# Side-chain requirements for an antibody against a DUF695 domain-containing protein

The antibody Fv examined here covers a largely polar surface of a DUF695 domain-containing protein, formed by strands, loops and neighbouring helices.

Target sequence: METSAKHFRFVNTKTDNVIYYYSVDYASSSENLKETLNAIKAQVATSNGLDINTLYWEEVREEEKNN

Starting design: VH: EVQLVESGGGLVQPGGSLRLSCAASGFPIYKRYINWVRQAPGKGLEWVGEITYDEDDPTTHYAESVKGRFTISRDDSKNSLYLQMNSLKTEDTAVYYCARTGGFEYDPYNKDIPVKPWGQGTTVTVSS VL: DIVMTQTPLSLSVTPGQPASISCKSSQSLVDGQGINLLNWVLQKPGQSPQRLIYEASNRASGVPDRFSGSGSGTDFTLKISRVEAEDVGVYYCMQIYDTMTFGQGTKLEIK

Co-folded model of the target and the binder:
Amino acid sequence: METSAKHFRFVNTKTDNVIYYYSVDYASSSENLKETLNAIKAQVATSNGLDINTLYWEEVREEEKNN
Amino acid sequence: EVQLVESGGGLVQPGGSLRLSCAASGFPIYKRYINWVRQAPGKGLEWVGEITYDEDDPTTHYAESVKGRFTISRDDSKNSLYLQMNSLKTEDTAVYYCARTGGFEYDPYNKDIPVKPWGQGTTVTVSS
Amino acid sequence: DIVMTQTPLSLSVTPGQPASISCKSSQSLVDGQGINLLNWVLQKPGQSPQRLIYEASNRASGVPDRFSGSGSGTDFTLKISRVEAEDVGVYYCMQIYDTMTFGQGTKLEIK
Repeated sequence: METSAKHFRFVNTKTDNVIYYYSVDYASSSENLKETLNAIKAQVATSNGLDINTLYWEEVREEEKNN
Repeated sequence: EVQLVESGGGLVQPGGSLRLSCAASGFPIYKRYINWVRQAPGKGLEWVGEITYDEDDPTTHYAESVKGRFTISRDDSKNSLYLQMNSLKTEDTAVYYCARTGGFEYDPYNKDIPVKPWGQGTTVTVSS
Repeated sequence: DIVMTQTPLSLSVTPGQPASISCKSSQSLVDGQGINLLNWVLQKPGQSPQRLIYEASNRASGVPDRFSGSGSGTDFTLKISRVEAEDVGVYYCMQIYDTMTFGQGTKLEIK
């Protein structure tokens, strides 16, 4: 069974600054992972005193590290 | 470079319609808040509307002066944003810019590449 | 909507002299991280707006150090320590806290 890690960053929509990183070793479906990421977004927004709509998450890909 | 380019401006009669385009390069347009901003001849900058990022349901918001007449849409396969303008009025005459909300100083995807958060603008003239 | 008020609306300055522009917002622009979501842009004659100051006090890349921004909450100031001919244009403060709204603009001219 092949497993892959996925890495995500949580970004302030107003500044494009990265606030939080999250990694997951395995995801069974995109809907389940999306629900998890949205829950983390809410926690990150609360922890930073931000409106939840001030954040978005996106996947970090290997090509971004080299470019 | 990271940039936005507007197009589709022209001359149109009152009551007419026009669609403006905003093509992004250097970043995926769907992952950024993008705004339309206009400037009437000899006047200041006026926000027209925005499209937000959401994985499933991006939202749009509009200035009261254009609500119900203008619609923002996005085509991710063309990395482009559109402003559909209906029921145009002479007071809609302006240079129209698209502009990023974030990434004023750099872009997270391409932080070593210069960012132009404002396009060069496209002119819309509404006259009878 | 957040209302942005600039003063003065027009400045006429002798080259080498300082200039100061005030911007006031109808509500605080400070986010939960303590960041002031207030930018300054310059529109030179015949050009689109260009970045100048972000987050109230940070100069954008390529902006000369004679430009400085200050302020917090609802009161912000842009200063030019020594005005040069290339500084002519219209200066706008703009908030990005909720949507994107602008002050009326301050036209800077050389005497």

Each chain is numbered sequentially; binder residues are labelled heavy or light, and all others belong to the target. Initially, the heavy chain forms salt bridges with Asp16, Lys34 and Glu58 and rests against Tyr56, while the light chain meets Lys14, Ile19, Asn48 and Leu50. All structures, and the binding outcomes drawn from them, are computed rather than measured. Each trial alters the parent sequence, meaning the best design so far.

## 1. Heavy position 53

Introducing heavy tyrosine 53 to proline greatly raises predicted affinity. In CDR-H2, the tyrosine lies against Tyr56, whereas proline meets Thr13 and Asn53. The pose shifts, bringing heavy Tyr30 onto Tyr56, which suggests that the compact, rigid ring allows a better seating. This variant becomes the parent sequence.

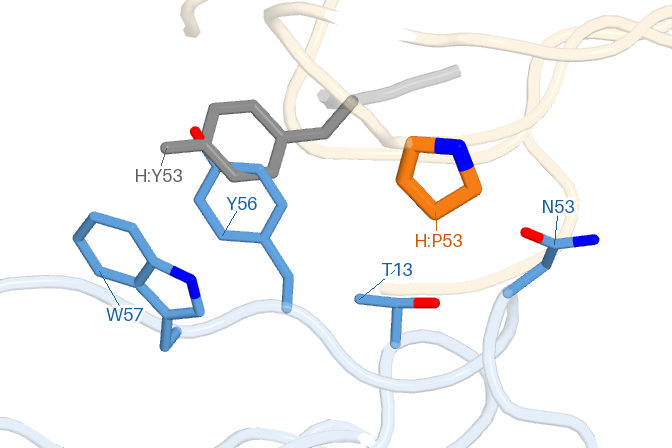
Heavy tyrosine 53 (gray) to proline (orange), with target Thr13, Asn53 and Tyr56 in blue. In every panel, a dashed line is a polar contact in that particular model; a bond that most other predictions lack is treated as absent in the text.

## 2. Heavy position 53

Changing heavy proline 53 to tryptophan should make binding much weaker. The indole contacts Leu55 and Tyr56 instead of Thr13 and Asn53, and heavy Tyr33 loses its hydrogen bonds to Thr54. Like tyrosine, tryptophan may be too bulky here. Proline stays.

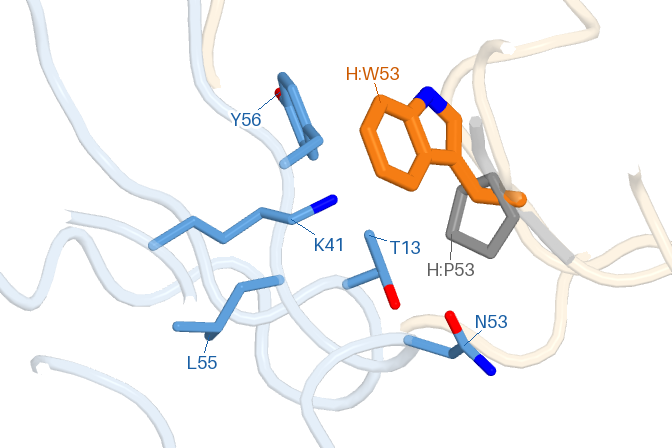
Heavy proline 53 to tryptophan, with target Thr13, Asn53, Leu55 and Tyr56.

## 3. Light positions 37 and 96

Together, light leucine 37 to valine and light isoleucine 96 to leucine amount to a large predicted setback. The original residues, in CDR-L1 and CDR-L3, engage Lys14 through packing and a backbone hydrogen bond, respectively. The variant cannot be placed reliably on the target, so contacts cannot explain the loss or apportion it. Neither change is kept.

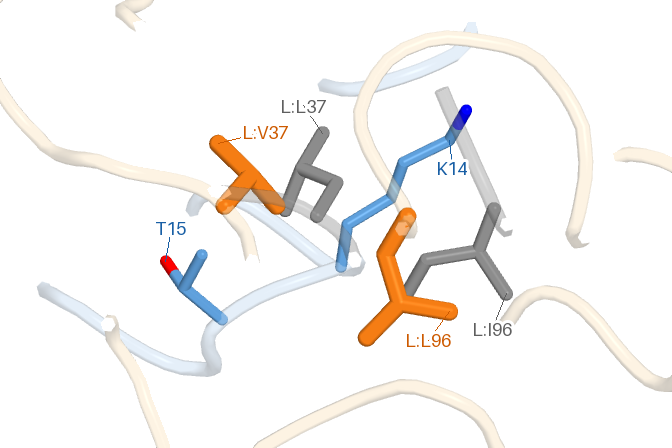
Light leucine 37 to valine and isoleucine 96 to leucine, with target Lys14 and Thr15.

## 4. Light position 35

Against the target, the light isoleucine 35 to alanine variant is predicted to perform on par with the parent sequence. Shortening this CDR-L1 side chain leaves only a glancing contact with Thr15, so the original packing appears dispensable. Isoleucine stays.

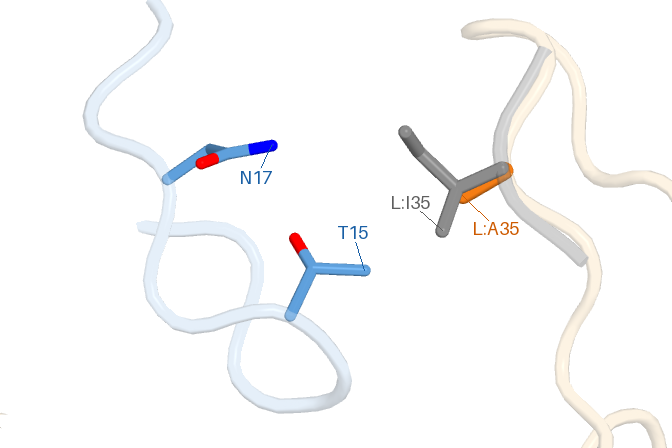
Light isoleucine 35 to alanine, with target Thr15 and Asn17.

## 5. Heavy positions 108 and 112

If heavy proline 108 to valine and heavy aspartate 112 to lysine are engineered in, the target is expected to find the binder a tighter partner. Neither original CDR-H3 residue makes a lasting contact. Valine merely brushes Arg61, while lysine lies against Asp16 and hydrogen-bonds to Asn17. A positive charge plausibly suits the acidic Asp16, although neither change is tested alone. Both enter the parent sequence.

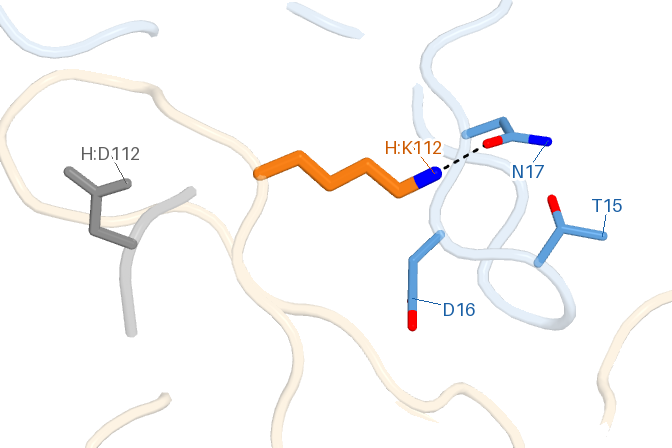
Heavy aspartate 112 to lysine, with target Asp16 and Asn17 and the earlier binder superposed on the new pose.

## 6. Heavy position 53 and light position 32

If heavy proline 53 to arginine and light glycine 32 to arginine are applied, predicted binding goes down. The heavy arginine gives up Thr13 and approaches Lys41, where like charges may repel. The light arginine, in CDR-L1, turns marginal contacts with Asn48 and Gly49 into packing and hydrogen-bonds to the Thr46 backbone. Their effects cannot be separated, and both are dropped.

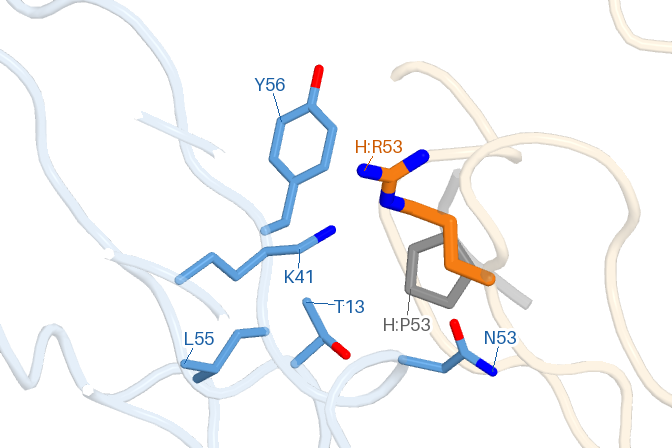
Heavy proline 53 to arginine, with target Thr13, Lys41, Asn53 and Tyr56.

## 7. Heavy position 33

Introducing heavy tyrosine 33 to leucine raises computed affinity. This CDR-H1 position keeps its contact with Lys14 but exchanges Asn53 and Thr54 for Thr13, while heavy Pro53 gains Thr54 and Tyr56. Leucine may fit the threonine methyl group and lysine's hydrocarbon stem while leaving the proline more room. The change is carried forward.

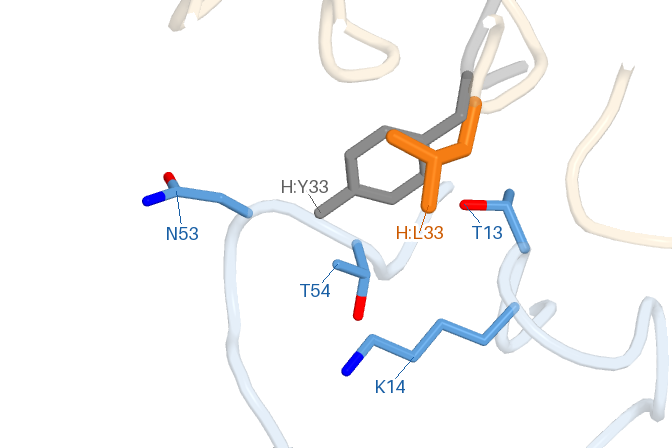
Heavy tyrosine 33 to leucine, with target Thr13, Lys14, Asn53 and Thr54.

## 8. Heavy position 101

Changing heavy threonine 101 to proline should leave predicted binding about the same. Either residue rests against Lys14 from CDR-H3. Salt bridges gained with Lys34 and Lys41 may offset those lost with Asp16 and Glu58. Threonine stays.

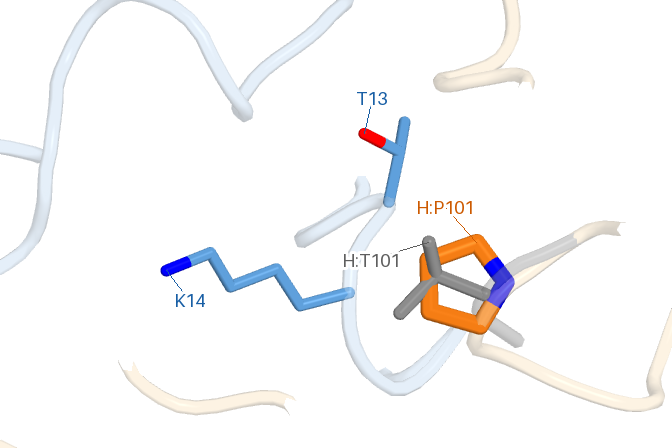
Heavy threonine 101 to proline, with target Thr13 and Lys14.

## 9. Heavy positions 30 and 33

For heavy tyrosine 30 to valine with heavy leucine 33 to tyrosine, the prediction is a setback. The short valine loses CDR-H1 tyrosine's packing against Tyr56, and the restored tyrosine trades Lys14 for Asn53. Trial 7 already favors leucine, so valine's own cost is uncertain. The parent sequence stands.

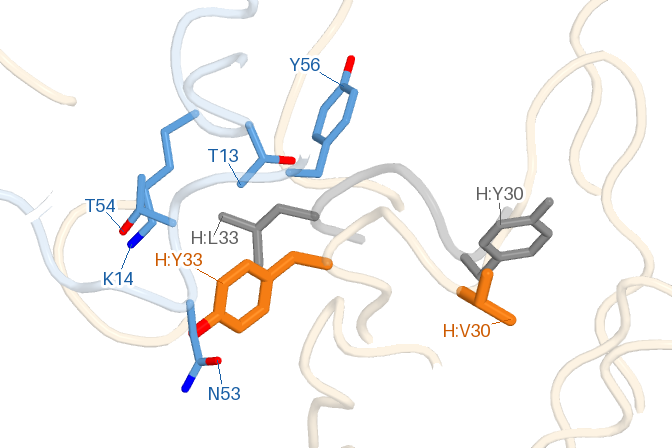
Heavy tyrosine 30 to valine and leucine 33 to tyrosine, with target Thr13, Lys14, Asn53 and Tyr56.

## 10. Heavy positions 33 and 104

The variant combining heavy leucine 33 to valine and heavy phenylalanine 104 to methionine is predicted to perform worse than the parent sequence. Valine loses Lys14 and only grazes Thr13 and Asn53. Methionine, in CDR-H3, preserves the backbone hydrogen bond to Asp16 and adds packing there. Valine may be too short, though the pairing prevents firm attribution. Neither is retained.

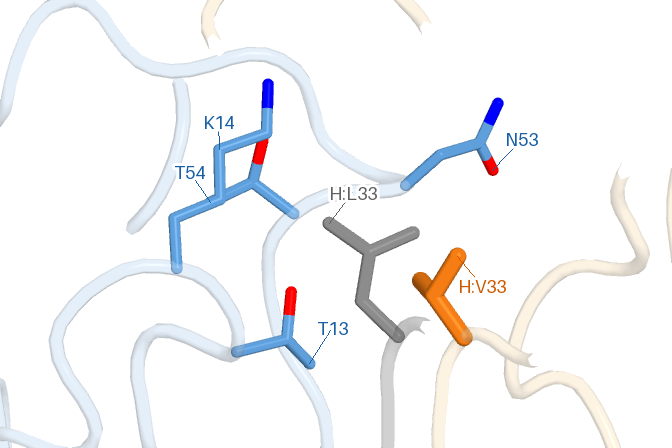
Heavy leucine 33 to valine, with target Thr13, Lys14 and Asn53.

## 11. Light position 32

If light glycine 32 to aspartate is engineered in, the target is expected to find an essentially unchanged partner. Aspartate settles against Gly49, which glycine only skims, but neighbouring contacts from light Asp31 to Leu50 and light Gln33 to Ile19 lapse, perhaps cancelling any gain. Glycine stays.

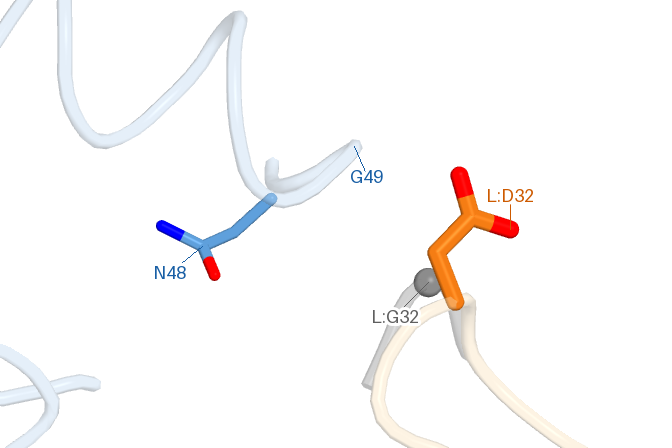
Light glycine 32 to aspartate, with target Asn48 and Gly49.

## 12. Heavy position 53

If heavy proline 53 to aspartate is applied, modelled binding goes down. Proline's packing against Thr13, Thr54 and Tyr56 gives way to faint contacts, and heavy Tyr30 leaves Tyr56. Small size alone seems insufficient; proline's rigidity or nonpolar surface probably matters too. The change is dropped.

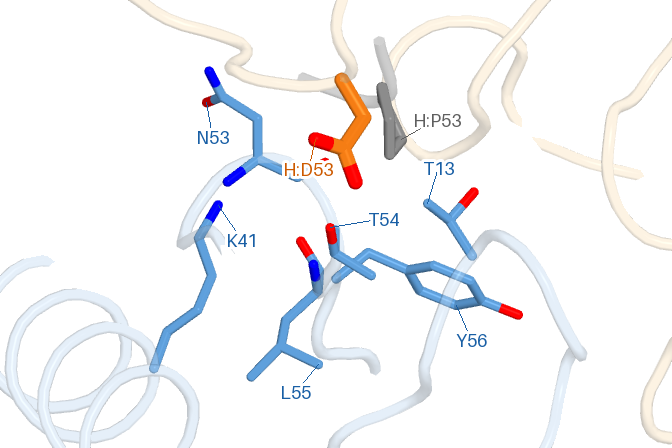
Heavy proline 53 to aspartate, with target Thr13, Thr54 and Tyr56.

## 13. Heavy position 31

Introducing heavy lysine 31 to arginine keeps predicted affinity about level. Both long, positive side chains lie along Tyr56 and form a salt bridge with Glu58, so they appear interchangeable at this CDR-H1 position. Lysine stays.

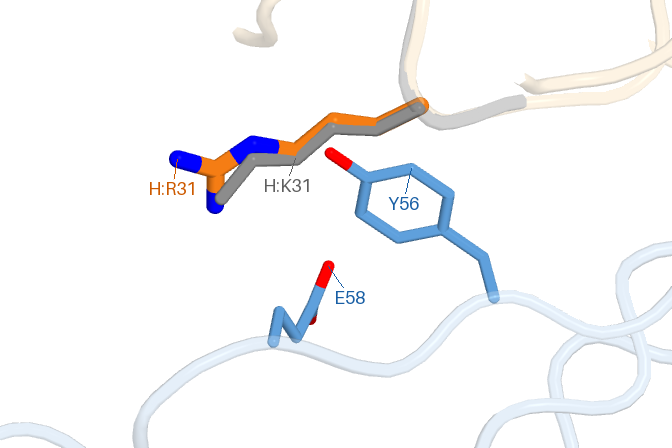
Heavy lysine 31 to arginine, with target Tyr56 and Glu58.

## 14. Light position 96

Changing light isoleucine 96 to tryptophan is expected to make binding weaker. Tryptophan keeps the backbone hydrogen bond to Lys14 and adds packing and further hydrogen bonding there. However, heavy Tyr30 leaves Tyr56, and heavy Lys31 and heavy Arg32 lose salt bridges to Glu58 and Asp16, respectively. Accommodating the large ring may unsettle CDR-H1. Isoleucine stays.

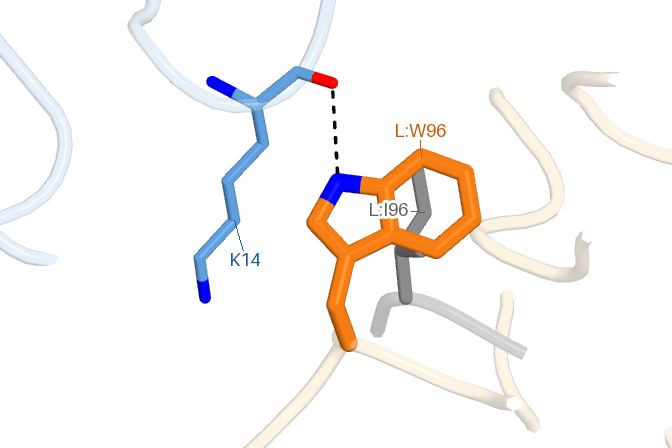
Light isoleucine 96 to tryptophan, with target Lys14.

## 15. Heavy position 109

For heavy tyrosine 109 to alanine, the prediction is a neutral change. Removing this CDR-H3 ring ends its contact with Asn66, while heavy Val108 settles against Arg61. The lost contact is presumably minor or compensated. The parent sequence stands.

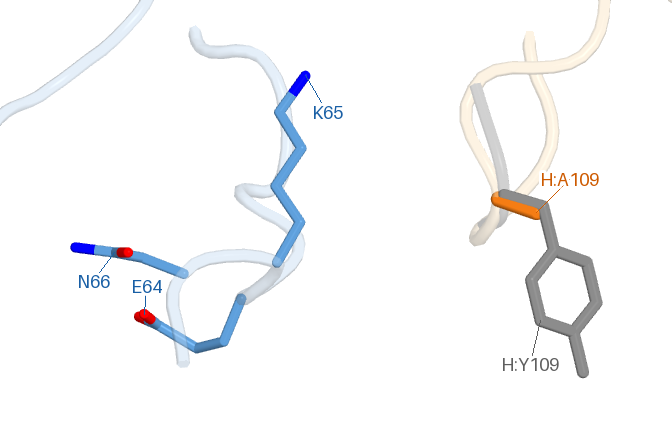
Heavy tyrosine 109 to alanine, with target Glu64, Lys65 and Asn66.

## The resulting design and the target's preferences

The best design is that of trial 7, predicted to bind far better than the start through a confidently modelled interface. Its changes all lie in the heavy chain: tyrosine 33 to leucine, tyrosine 53 to proline, proline 108 to valine and aspartate 112 to lysine.

Final design: VH: EVQLVESGGGLVQPGGSLRLSCAASGFPIYKRLINWVRQAPGKGLEWVGEITPDEDDPTTHYAESVKGRFTISRDDSKNSLYLQMNSLKTEDTAVYYCARTGGFEYDVYNKKIPVKPWGQGTTVTVSS VL: DIVMTQTPLSLSVTPGQPASISCKSSQSLVDGQGINLLNWVLQKPGQSPQRLIYEASNRASGVPDRFSGSGSGTDFTLKISRVEAEDVGVYYCMQIYDTMTFGQGTKLEIK

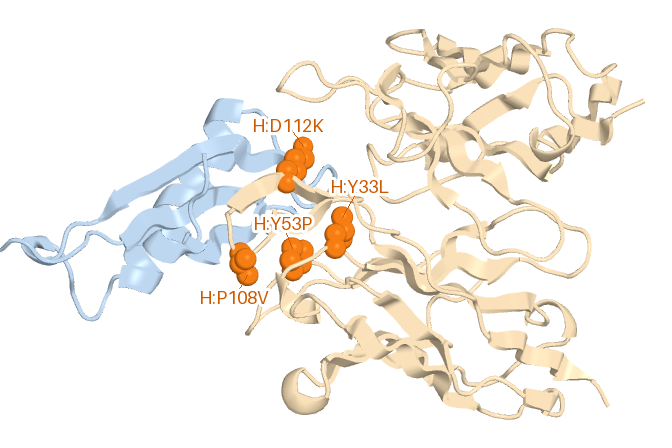
The final complex, with the target pale blue, the binder pale orange and side chains differing from the start as orange spheres.

The predictions favor closely fitting nonpolar side chains around Thr13: proline at heavy 53 and leucine at heavy 33, with heavy Tyr30 against Tyr56 nearby. They also favor positive charge facing Asp16 and Glu58, supplied by lysine or arginine at heavy 31 and by the arginines at heavy 32 and 100, which are never varied. Lysine at heavy 112, reaching Asn17, is favored together with valine at heavy 108.

Around Lys14, light Leu37 and light Ile96 are best preserved, whereas light 32 and 35 and heavy 101 and 109 tolerate the substitutions tried. The predictions argue against aromatic or charged residues at heavy 53, tyrosine and possibly valine at heavy 33, and tryptophan at light 96, where extra local contact comes with losses elsewhere in the interface.